Student: A glutamine in a loop of our target, a Flavobacteriales lipoprotein, touches both chains of the starting antibody Fv. Here are the sequences.

Target: MFMKENSLILIFAIFLGLTLNSCDRISENYRKEKEIENYTSPYKGLWTGNYSGNENGTLKIEVFKAGNLEIVRTLNNSQYSETFYGTITDYGAFNSTKSQSSGFTILGNLLSQNNTDPSGTWNKNNEAGTWQLKKQ

Starting design: VH: QVQLVQSGAEVKKPGSSVKVSCKASGYTFTNYIINWVRQAPGQGLEWMGWIRPEWDIIYYNPKFKGRVTITADKSTSTAYMELSSLRSEDTAVYYCARSDGEDGIQYWGQGTTVTVSS VL: DIVMTQSPDSLAVSLGERATINCRSSQSLRISEDLSLLEWYQQKPGQPPKLLIYKASTRASGVPDRFSGSGSGTDFTLTISSLQAEDVAVYYCFHGLSVPSTFGGGTKVEIK

Here is the predicted structure of the unmutated complex.
């Protein structure tokens, strides 16, 4: 009687008012897991560029399949660098990109406008500026 | 295992040059700065310069500018330091050292003794 | 250029007693509100230097708890809370914040 996804959902819907929601949840979780497995960020790849303003340096961002980020920030004329993390949305927006070490946050998105490389803003405590990135 | 293995000891005459190699292994060579640091007998540590191999960005201590050349060969994961117009006061142990950015200089080569004598 | 000044040049401390080494930079090493880019290195005879402390107060992996770093901005301290025989060495402060990067002059620690 149980076809995997569809029959399971149908049978539990018939028995309303009891604890019959578990098959619906199992089918929904399986579908969500398949969507996650098949997802590839449109922005996957290596992005490099510079940031400038109150401070100047370089940015190197690896966008992974799932949309998670590895960000390497390097201060100009310095041995200082840090690695921190975040995510990018399907719309290319940076999310949760604040460094726990320095407080540096990269903001904006990786959308190109008028055939120009993506650009945006950053902040760190009382300092701020802009960045520009290019996909490699 | 991150390793920095330096070339062997050198005995040189004044006026000549020496080139010390630093072979890196156990990590992605281009991701990290390599420092060069020397120490004359009985003396403190002296920073000579560093290279960022990914972009060939190089900085020198002004004390040595004009006599020191720092390079890297990405294909062999090897950094080099060449010191020219050697003098007796260049007698020292020369170290290469990998910077881990804000986490400090975690890895050091074993050192290369350069002796400059007439 | 940022000048790194260590004091004292040498000190002798009885086993089990506290050793205190000071480092002053001529310019602030603060890179953010809670972060100063100051490192401490230990060097024993015939060996390369070993990282003890980075970011002014963070112990490197494998460094015993008796080593601690403190300070911010321009004034920094390395403390060995209970000196052991294996702690006889020269200690250097260092900054890599700008170029040139520089070491302090070193502090020789001996057993009294």
């Amino acid at each position: 009687m149980f076809m995997k996804e569809n029959s399971l959902i149908l049978i539990f819907a018939i028995f309303l008012g009891l604890t019959l929601n578990s098959c619906d949840r199992i089918s929904e979780n399986y579908r969500k897991e398949k969507e996650i497995e098949n997802y590839t960020s449109p922005y996957k790849g290596l992005w490099t560029g510079n940031y400038s303003g109150n401070e100047n340096g370089t940015l190197k961002i690896e966008v992974f399949k799932a949309g998670n980020l590895e960000i390497v920030r390097t201060l100009n004329n310095s041995q200082y660098s840090e690695t921190f993390y975040g995510t990018i949305t399907d719309y290319g927006a940076f999310n949760s990109t604040k460094s726990q070490s320095s407080g540096f946050t990269i903001l904006g998105n990786l959308l190109s406008q008028n055939n120009t490389d993506p650009s945006g803003t950053w902040n760190k405590n009382n300092e701020a500026g802009t960045w520009q990135l290019k996909k490699q | 295992q991150v390793q920095l293995v330096q070339s062997g000891a050198e005995v040189k005459k004044p006026g000549s040059s020496v080139k010390v190699s630093c072979k890196a292994s156990g990590y992605t060579f281009t991701n990290y700065i390599i420092n060069w640091v020397r120490q004359a007998p009985g003396q403190g540590l002296e920073w000579m310069g560093w290279i960022r191999p990914e972009w060939d960005i190089i900085y020198y201590n002004p004390k040595f500018k004009g006599r020191v050349t720092i390079t890297a060969d990405k294909s062999t994961s090897t950094a080099y330091m060449e010191l020219s117009s050697l003098r007796s006061e260049d007698t020292a142990v020369y170290y290469c050292a990998r910077s881990d950015g804000e986490d400090g200089i975690q890895y050091w080569g074993q050192g290369t003794t350069v002796t400059v004598s007439s | 250029d940022i000048v790194m000044t260590q004091s004292p040049d040498s000190l002798a401390v009885s086993l089990g007693e506290r050793a205190t080494i000071n480092c002053r930079s001529s310019q602030s090493l603060r890179i953010s509100e809670d972060l100063s880019l100051l490192e401490w290195y230990q060097q024993k005879p015939g060996q390369p230097p070993k990282l003890l402390i980075y970011k002014a107060s963070t112990r490197a992996s494998g460094v015993p708890d008796r080593f601690s770093g403190s300070g911010s901005g321009t004034d920094f301290t390395l403390t060995i809370s209970s000196l052991q025989a294996e702690d006889v060495a020269v200690y250097y402060c260092f900054h890599g914040l700008s170029v040139p990067s520089t070491f302090g002059g070193g502090t020789k620690v001996e057993i009294k």

How should I read the comparisons?

Tutor: Every structure and outcome reflects a computer prediction of the interface, with nothing measured at the bench. Numbering is sequential along each chain. HC and LC mark the antibody's heavy and light chains, and unmarked residues, like that glutamine, Gln79, are the target's.

Student: The first round is HC Ile33→Lys + LC Gly96→Glu. The isoleucine rests against Gln79, and the glycine's backbone hydrogen-bonds to Ser78 and Gln79. What happens?

Tutor: The pair comes out far behind the start in the prediction, with no reliable pose. Two long, charged side chains may crowd Gln79, though neither can be blamed individually.

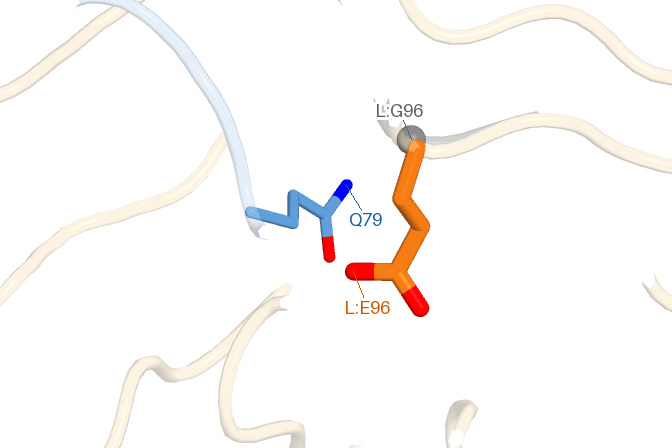
LC Gly96→Glu near Gln79, overlaid on the earlier pose, with the old residue gray, the new orange and the target blue. Throughout, dashed lines are the polar contacts of just the one model drawn; a bond that most other predictions lack is treated as absent in the text.

Student: What about HC Ile33→Thr + LC Leu97→Thr? The isoleucine lies on Gln79, while the leucine's backbone bonds to Ser78.

Tutor: That comes out behind. LC Thr97 keeps the backbone bond, but HC Thr33 only grazes Gln79. Despite some new contacts elsewhere, hydrogen bonds to Asn77 and Ser101 disappear. Looser packing around Gln79 may contribute.

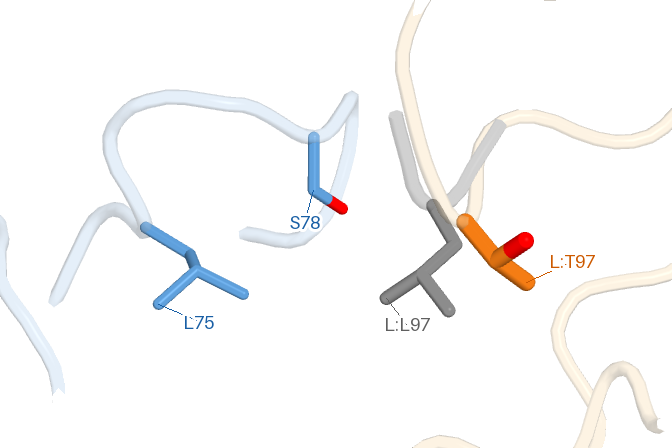
LC Leu97→Thr with target Leu75 and Ser78.

Student: And HC Gly101→Leu + HC Ile105→Val? Both original residues skim Gln79, and the glycine also brushes Tyr80 and Ser81.

Tutor: The prediction puts them far behind, without a dependable placement. Leucine may not fit so near the target, but the valine's effect cannot be separated out.

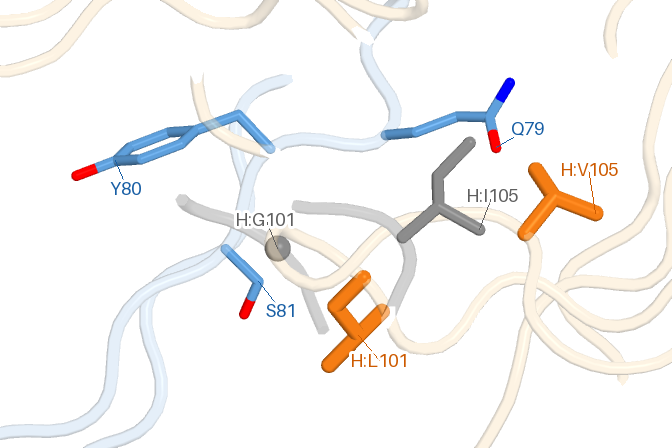
HC Gly101→Leu + HC Ile105→Val beside target Gln79, Tyr80 and Ser81.

Student: HC Thr30→Lys changes a residue with no lasting target contact. How does it fare?

Tutor: It comes out about level. Lysine finds no steady partner either, so its charge probably has little to act on. The replacement is not kept.

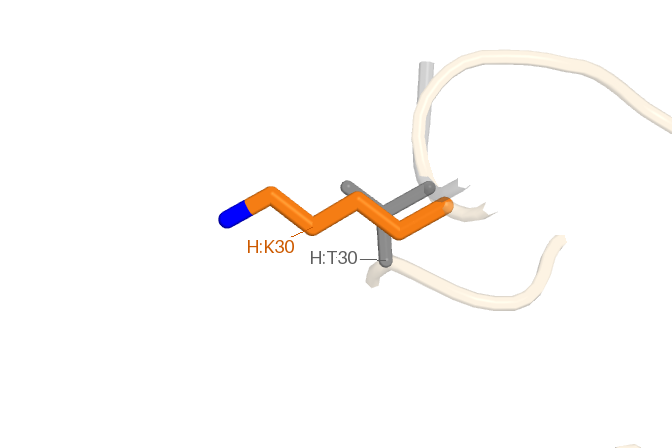
HC Thr30→Lys, with no target residue near enough to draw.

Student: HC Asn31 hydrogen-bonds to Lys60, on a target strand. What does HC Asn31→Asp do?

Tutor: The prediction is essentially unchanged. Aspartate forms a salt bridge with Lys60, but the cost of drawing charges away from water may offset the attraction. The start remains the current lead.

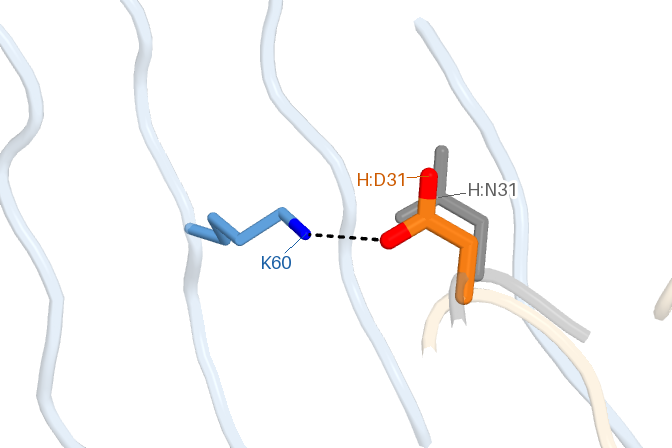
HC Asn31→Asp next to target Lys60.

Student: Next is LC Leu37→Val + LC Ser101→Tyr. The leucine leans on Tyr80, and the serine hydrogen-bonds to Gln79.

Tutor: This round comes out far behind, and no trustworthy pose emerges. Valine could be too short to support Tyr80, or tyrosine too large for the serine's place beside Gln79.

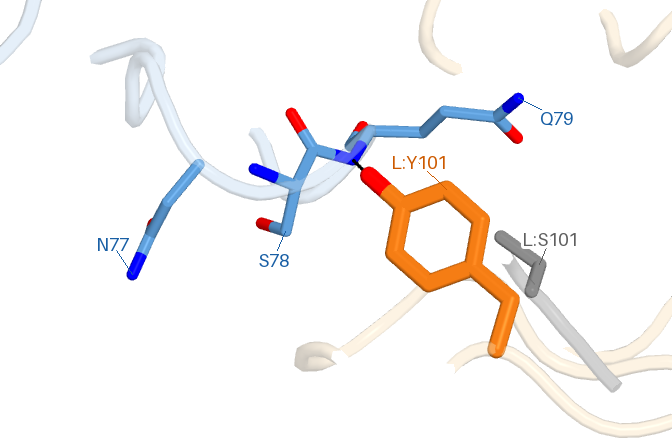
LC Ser101→Tyr with target Asn77, Ser78 and Gln79.

Student: What about HC Gly101→His alone, at the glycine that brushes Gln79, Tyr80 and Ser81?

Tutor: It falls behind in the prediction. Histidine settles against Ser81, but HC Asn31 loses its bond to Lys60, and HC Glu102 its bond to target Ser101. Making room for the ring probably shifts the fit.

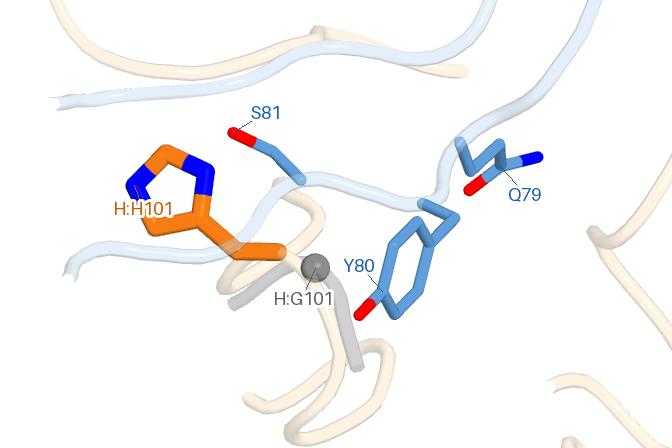
HC Gly101→His beside target Gln79, Tyr80 and Ser81.

Student: LC Ser32 lightly contacts target Ser101, Ser102, Lys124 and Asn125. How does LC Ser32→Arg compare?

Tutor: Far behind, with the complex left uncertain. Arginine may be too bulky for that spot, and it would bring positive charge near Lys124.

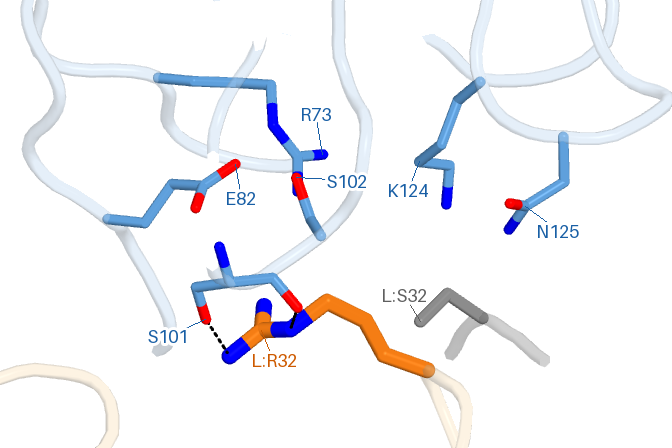
LC Ser32→Arg among target Arg73, Glu82, Ser101, Ser102, Lys124 and Asn125.

Student: And LC Ser98→Val, where the serine just reaches Asn77 and Ser78?

Tutor: Valine comes out behind. It only skims Asn77, and LC Leu35 loses its packing against Tyr80. The branched side chain may disturb the neighboring light-chain loops.

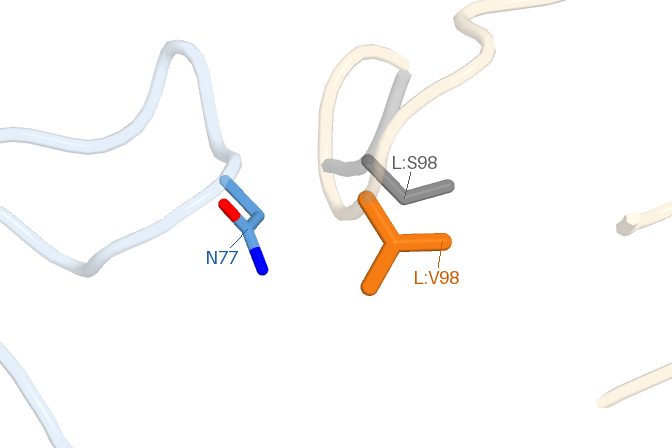
LC Ser98→Val near target Asn77.

Student: HC Ser99 hydrogen-bonds to Gln79. What follows from HC Ser99→Asp?

Tutor: The design lands far behind in the prediction and has no convincing pose. Aspartate can accept a bond from glutamine, but it normally cannot donate one as serine does, and enclosing its charge is probably costly.

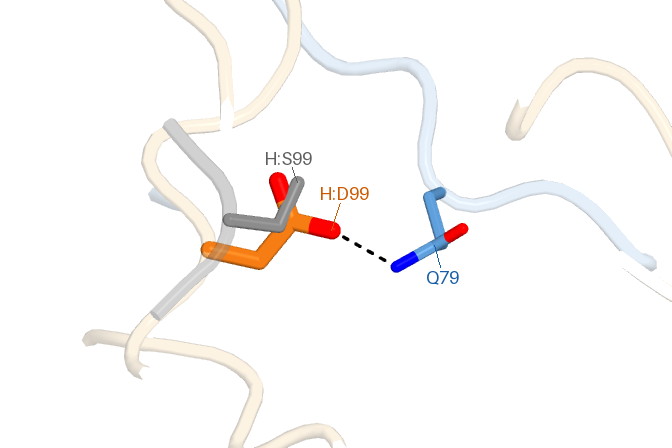
HC Ser99→Asp next to target Gln79.

Student: What about LC Leu37→Met, changing the leucine that leans on Tyr80?

Tutor: It comes out ahead and becomes the current lead. Methionine lies against both Gln79 and Tyr80. Its longer, flexible side chain seems to fill space that leucine leaves open, without adding charge.

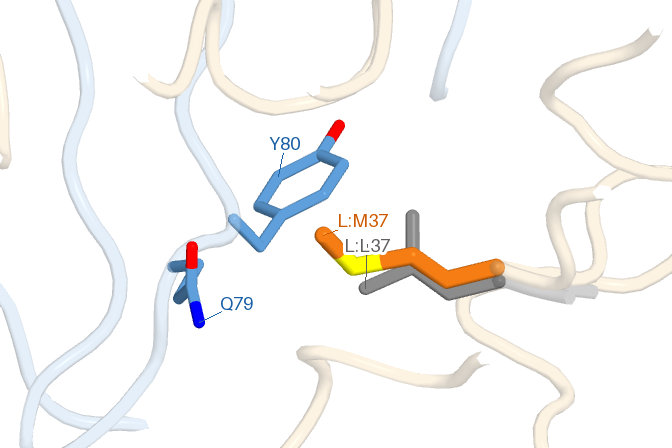
LC Leu37→Met with target Gln79 and Tyr80.

Student: On that background comes HC Gly101→Arg, again at the glycine skimming Gln79, Tyr80 and Ser81.

Tutor: That comes out far behind the current lead, with no settled placement. Together with the histidine and leucine variants, it suggests there is little room here for a large side chain.

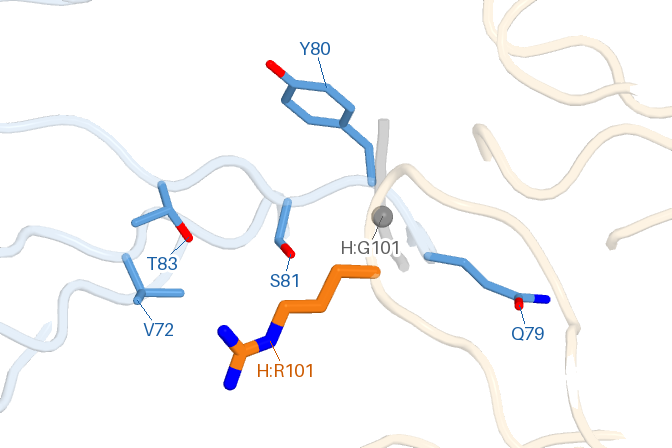
HC Gly101→Arg among target Val72, Gln79, Tyr80, Ser81 and Thr83.

Student: HC Glu102 hydrogen-bonds to target Tyr80 and Ser101, pairs backbones with Ser81, and presses against Tyr80 and the similarly charged Glu82. What does HC Glu102→Phe do?

Tutor: It ends up far behind in the prediction. Phenylalanine keeps the backbone pairing and contacts Arg73, Tyr80, Ser81 and Glu82, but cannot make glutamate's side-chain bonds. Although other contacts appear, HC Ser99 releases Gln79, and LC Ile31 and LC Leu35 leave Tyr80. That network apparently matters more than relieving the charge repulsion.

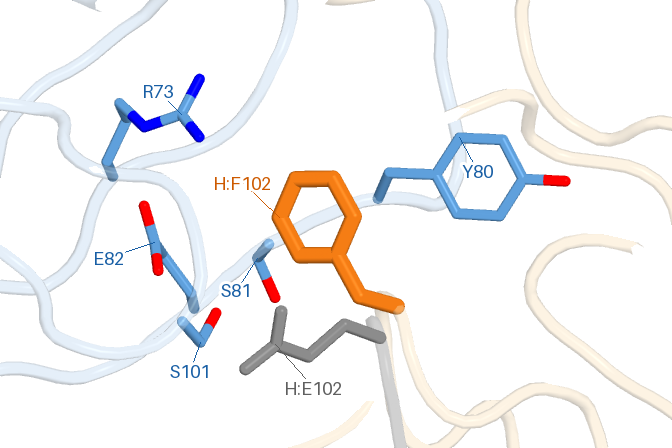
HC Glu102→Phe with target Arg73, Tyr80, Ser81, Glu82 and Ser101.

Student: And HC Glu54→Arg + HC Trp55→Phe? The glutamate forms a salt bridge with Lys60, and the tryptophan grazes Thr58.

Tutor: They come out far behind, lacking a reliable pose. Turning attraction to Lys60 into repulsion is a plausible cause, although the smaller ring could matter too.

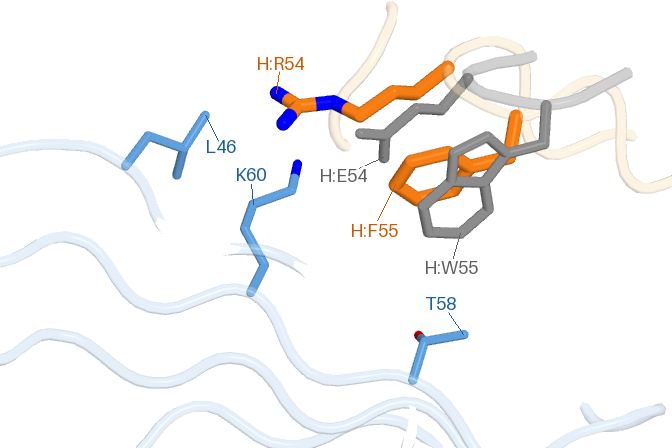
HC Glu54→Arg + HC Trp55→Phe overlaid on the earlier pose, with target Leu46, Thr58 and Lys60.

Student: In HC Gln106→Lys + LC Ser36→Asn, neither original residue steadily touches the target. What is the result?

Tutor: The pair comes out ahead in the prediction, and both join LC Met37 in the current lead. Neither new residue has a steady target partner, so the contacts do not explain the gain, and either replacement or both could be responsible.

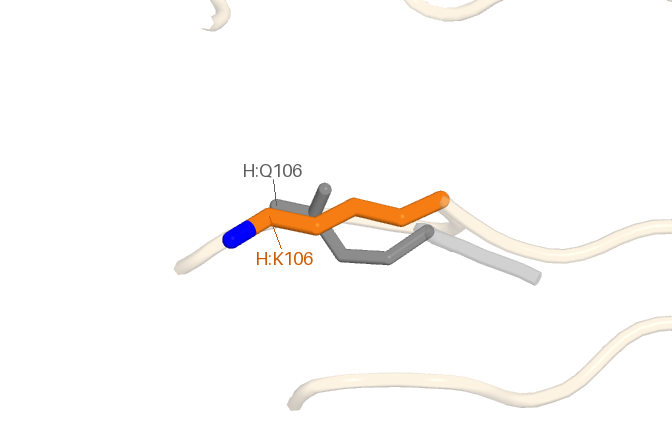
HC Gln106→Lys, with no target residue within drawing range.

Student: LC Leu35 now rests on Tyr80 and Ser102. How about LC Leu35→Thr?

Tutor: It comes out behind. Threonine hydrogen-bonds to the backbone of target Ser101, but leucine's packing is gone, as is the bond from HC Glu102 to Tyr80. Nonpolar cover for the tyrosine seems worth more than the new bond.

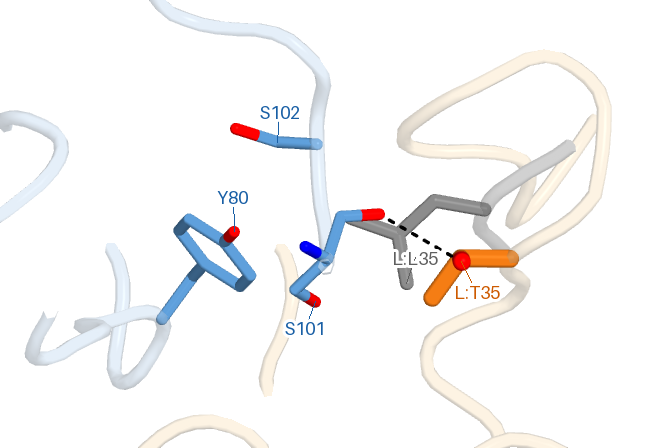
LC Leu35→Thr beside target Tyr80, Ser101 and Ser102.

Student: What happens with LC Met37→Phe, where methionine lies against Gln79 and Tyr80?

Tutor: Phenylalanine comes out ahead in the prediction and is kept. It touches the same two residues, so the advantage may lie in a broad, rigid ring fitting them more snugly.

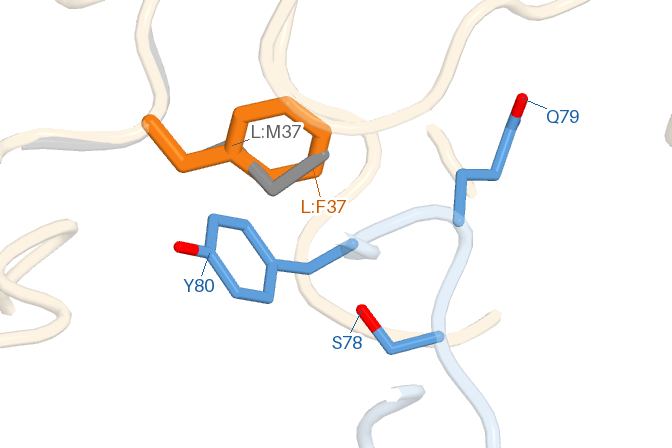
LC Met37→Phe with target Ser78, Gln79 and Tyr80.

Student: Which design is best overall?

Tutor: The one carrying HC Gln106→Lys + LC Ser36→Asn + LC Leu37→Phe. It comes out far ahead of the start, with a confidently predicted interface.

Its sequence is: VH: QVQLVQSGAEVKKPGSSVKVSCKASGYTFTNYIINWVRQAPGQGLEWMGWIRPEWDIIYYNPKFKGRVTITADKSTSTAYMELSSLRSEDTAVYYCARSDGEDGIKYWGQGTTVTVSS VL: DIVMTQSPDSLAVSLGERATINCRSSQSLRISEDLNFLEWYQQKPGQPPKLLIYKASTRASGVPDRFSGSGSGTDFTLTISSLQAEDVAVYYCFHGLSVPSTFGGGTKVEIK

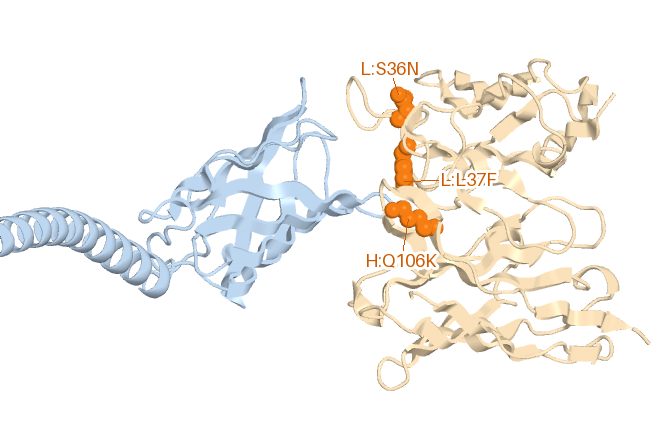
The whole final complex, target pale blue and binder pale orange, with side chains that differ from the start as orange spheres.

Student: So what does this target want from a binder?

Tutor: The predictions favor a close fit around the loop from Asn77 to Tyr80. Gln79 takes hydrogen bonds from small, neutral side chains at HC Asn35, HC Ser99 and LC Ser101, with HC Ile33 and HC Trp50 alongside. The backbones of LC Gly96 and LC Leu97 hold the loop, and HC Tyr59 meets Asn77.

Nonpolar side chains at LC Ile31 and LC Leu35 cover Tyr80, and phenylalanine does best among those tried at LC position 37, spanning Gln79 and Tyr80. The predictions also favor keeping HC Glu102 for its hydrogen bonds and, less certainly, HC Glu54 opposite Lys60.

They disfavor new charges crowded around Gln79, bulk at HC Gly101, arginine at LC Ser32, valine at LC Ser98, and giving up packing on Tyr80 for a new polar contact.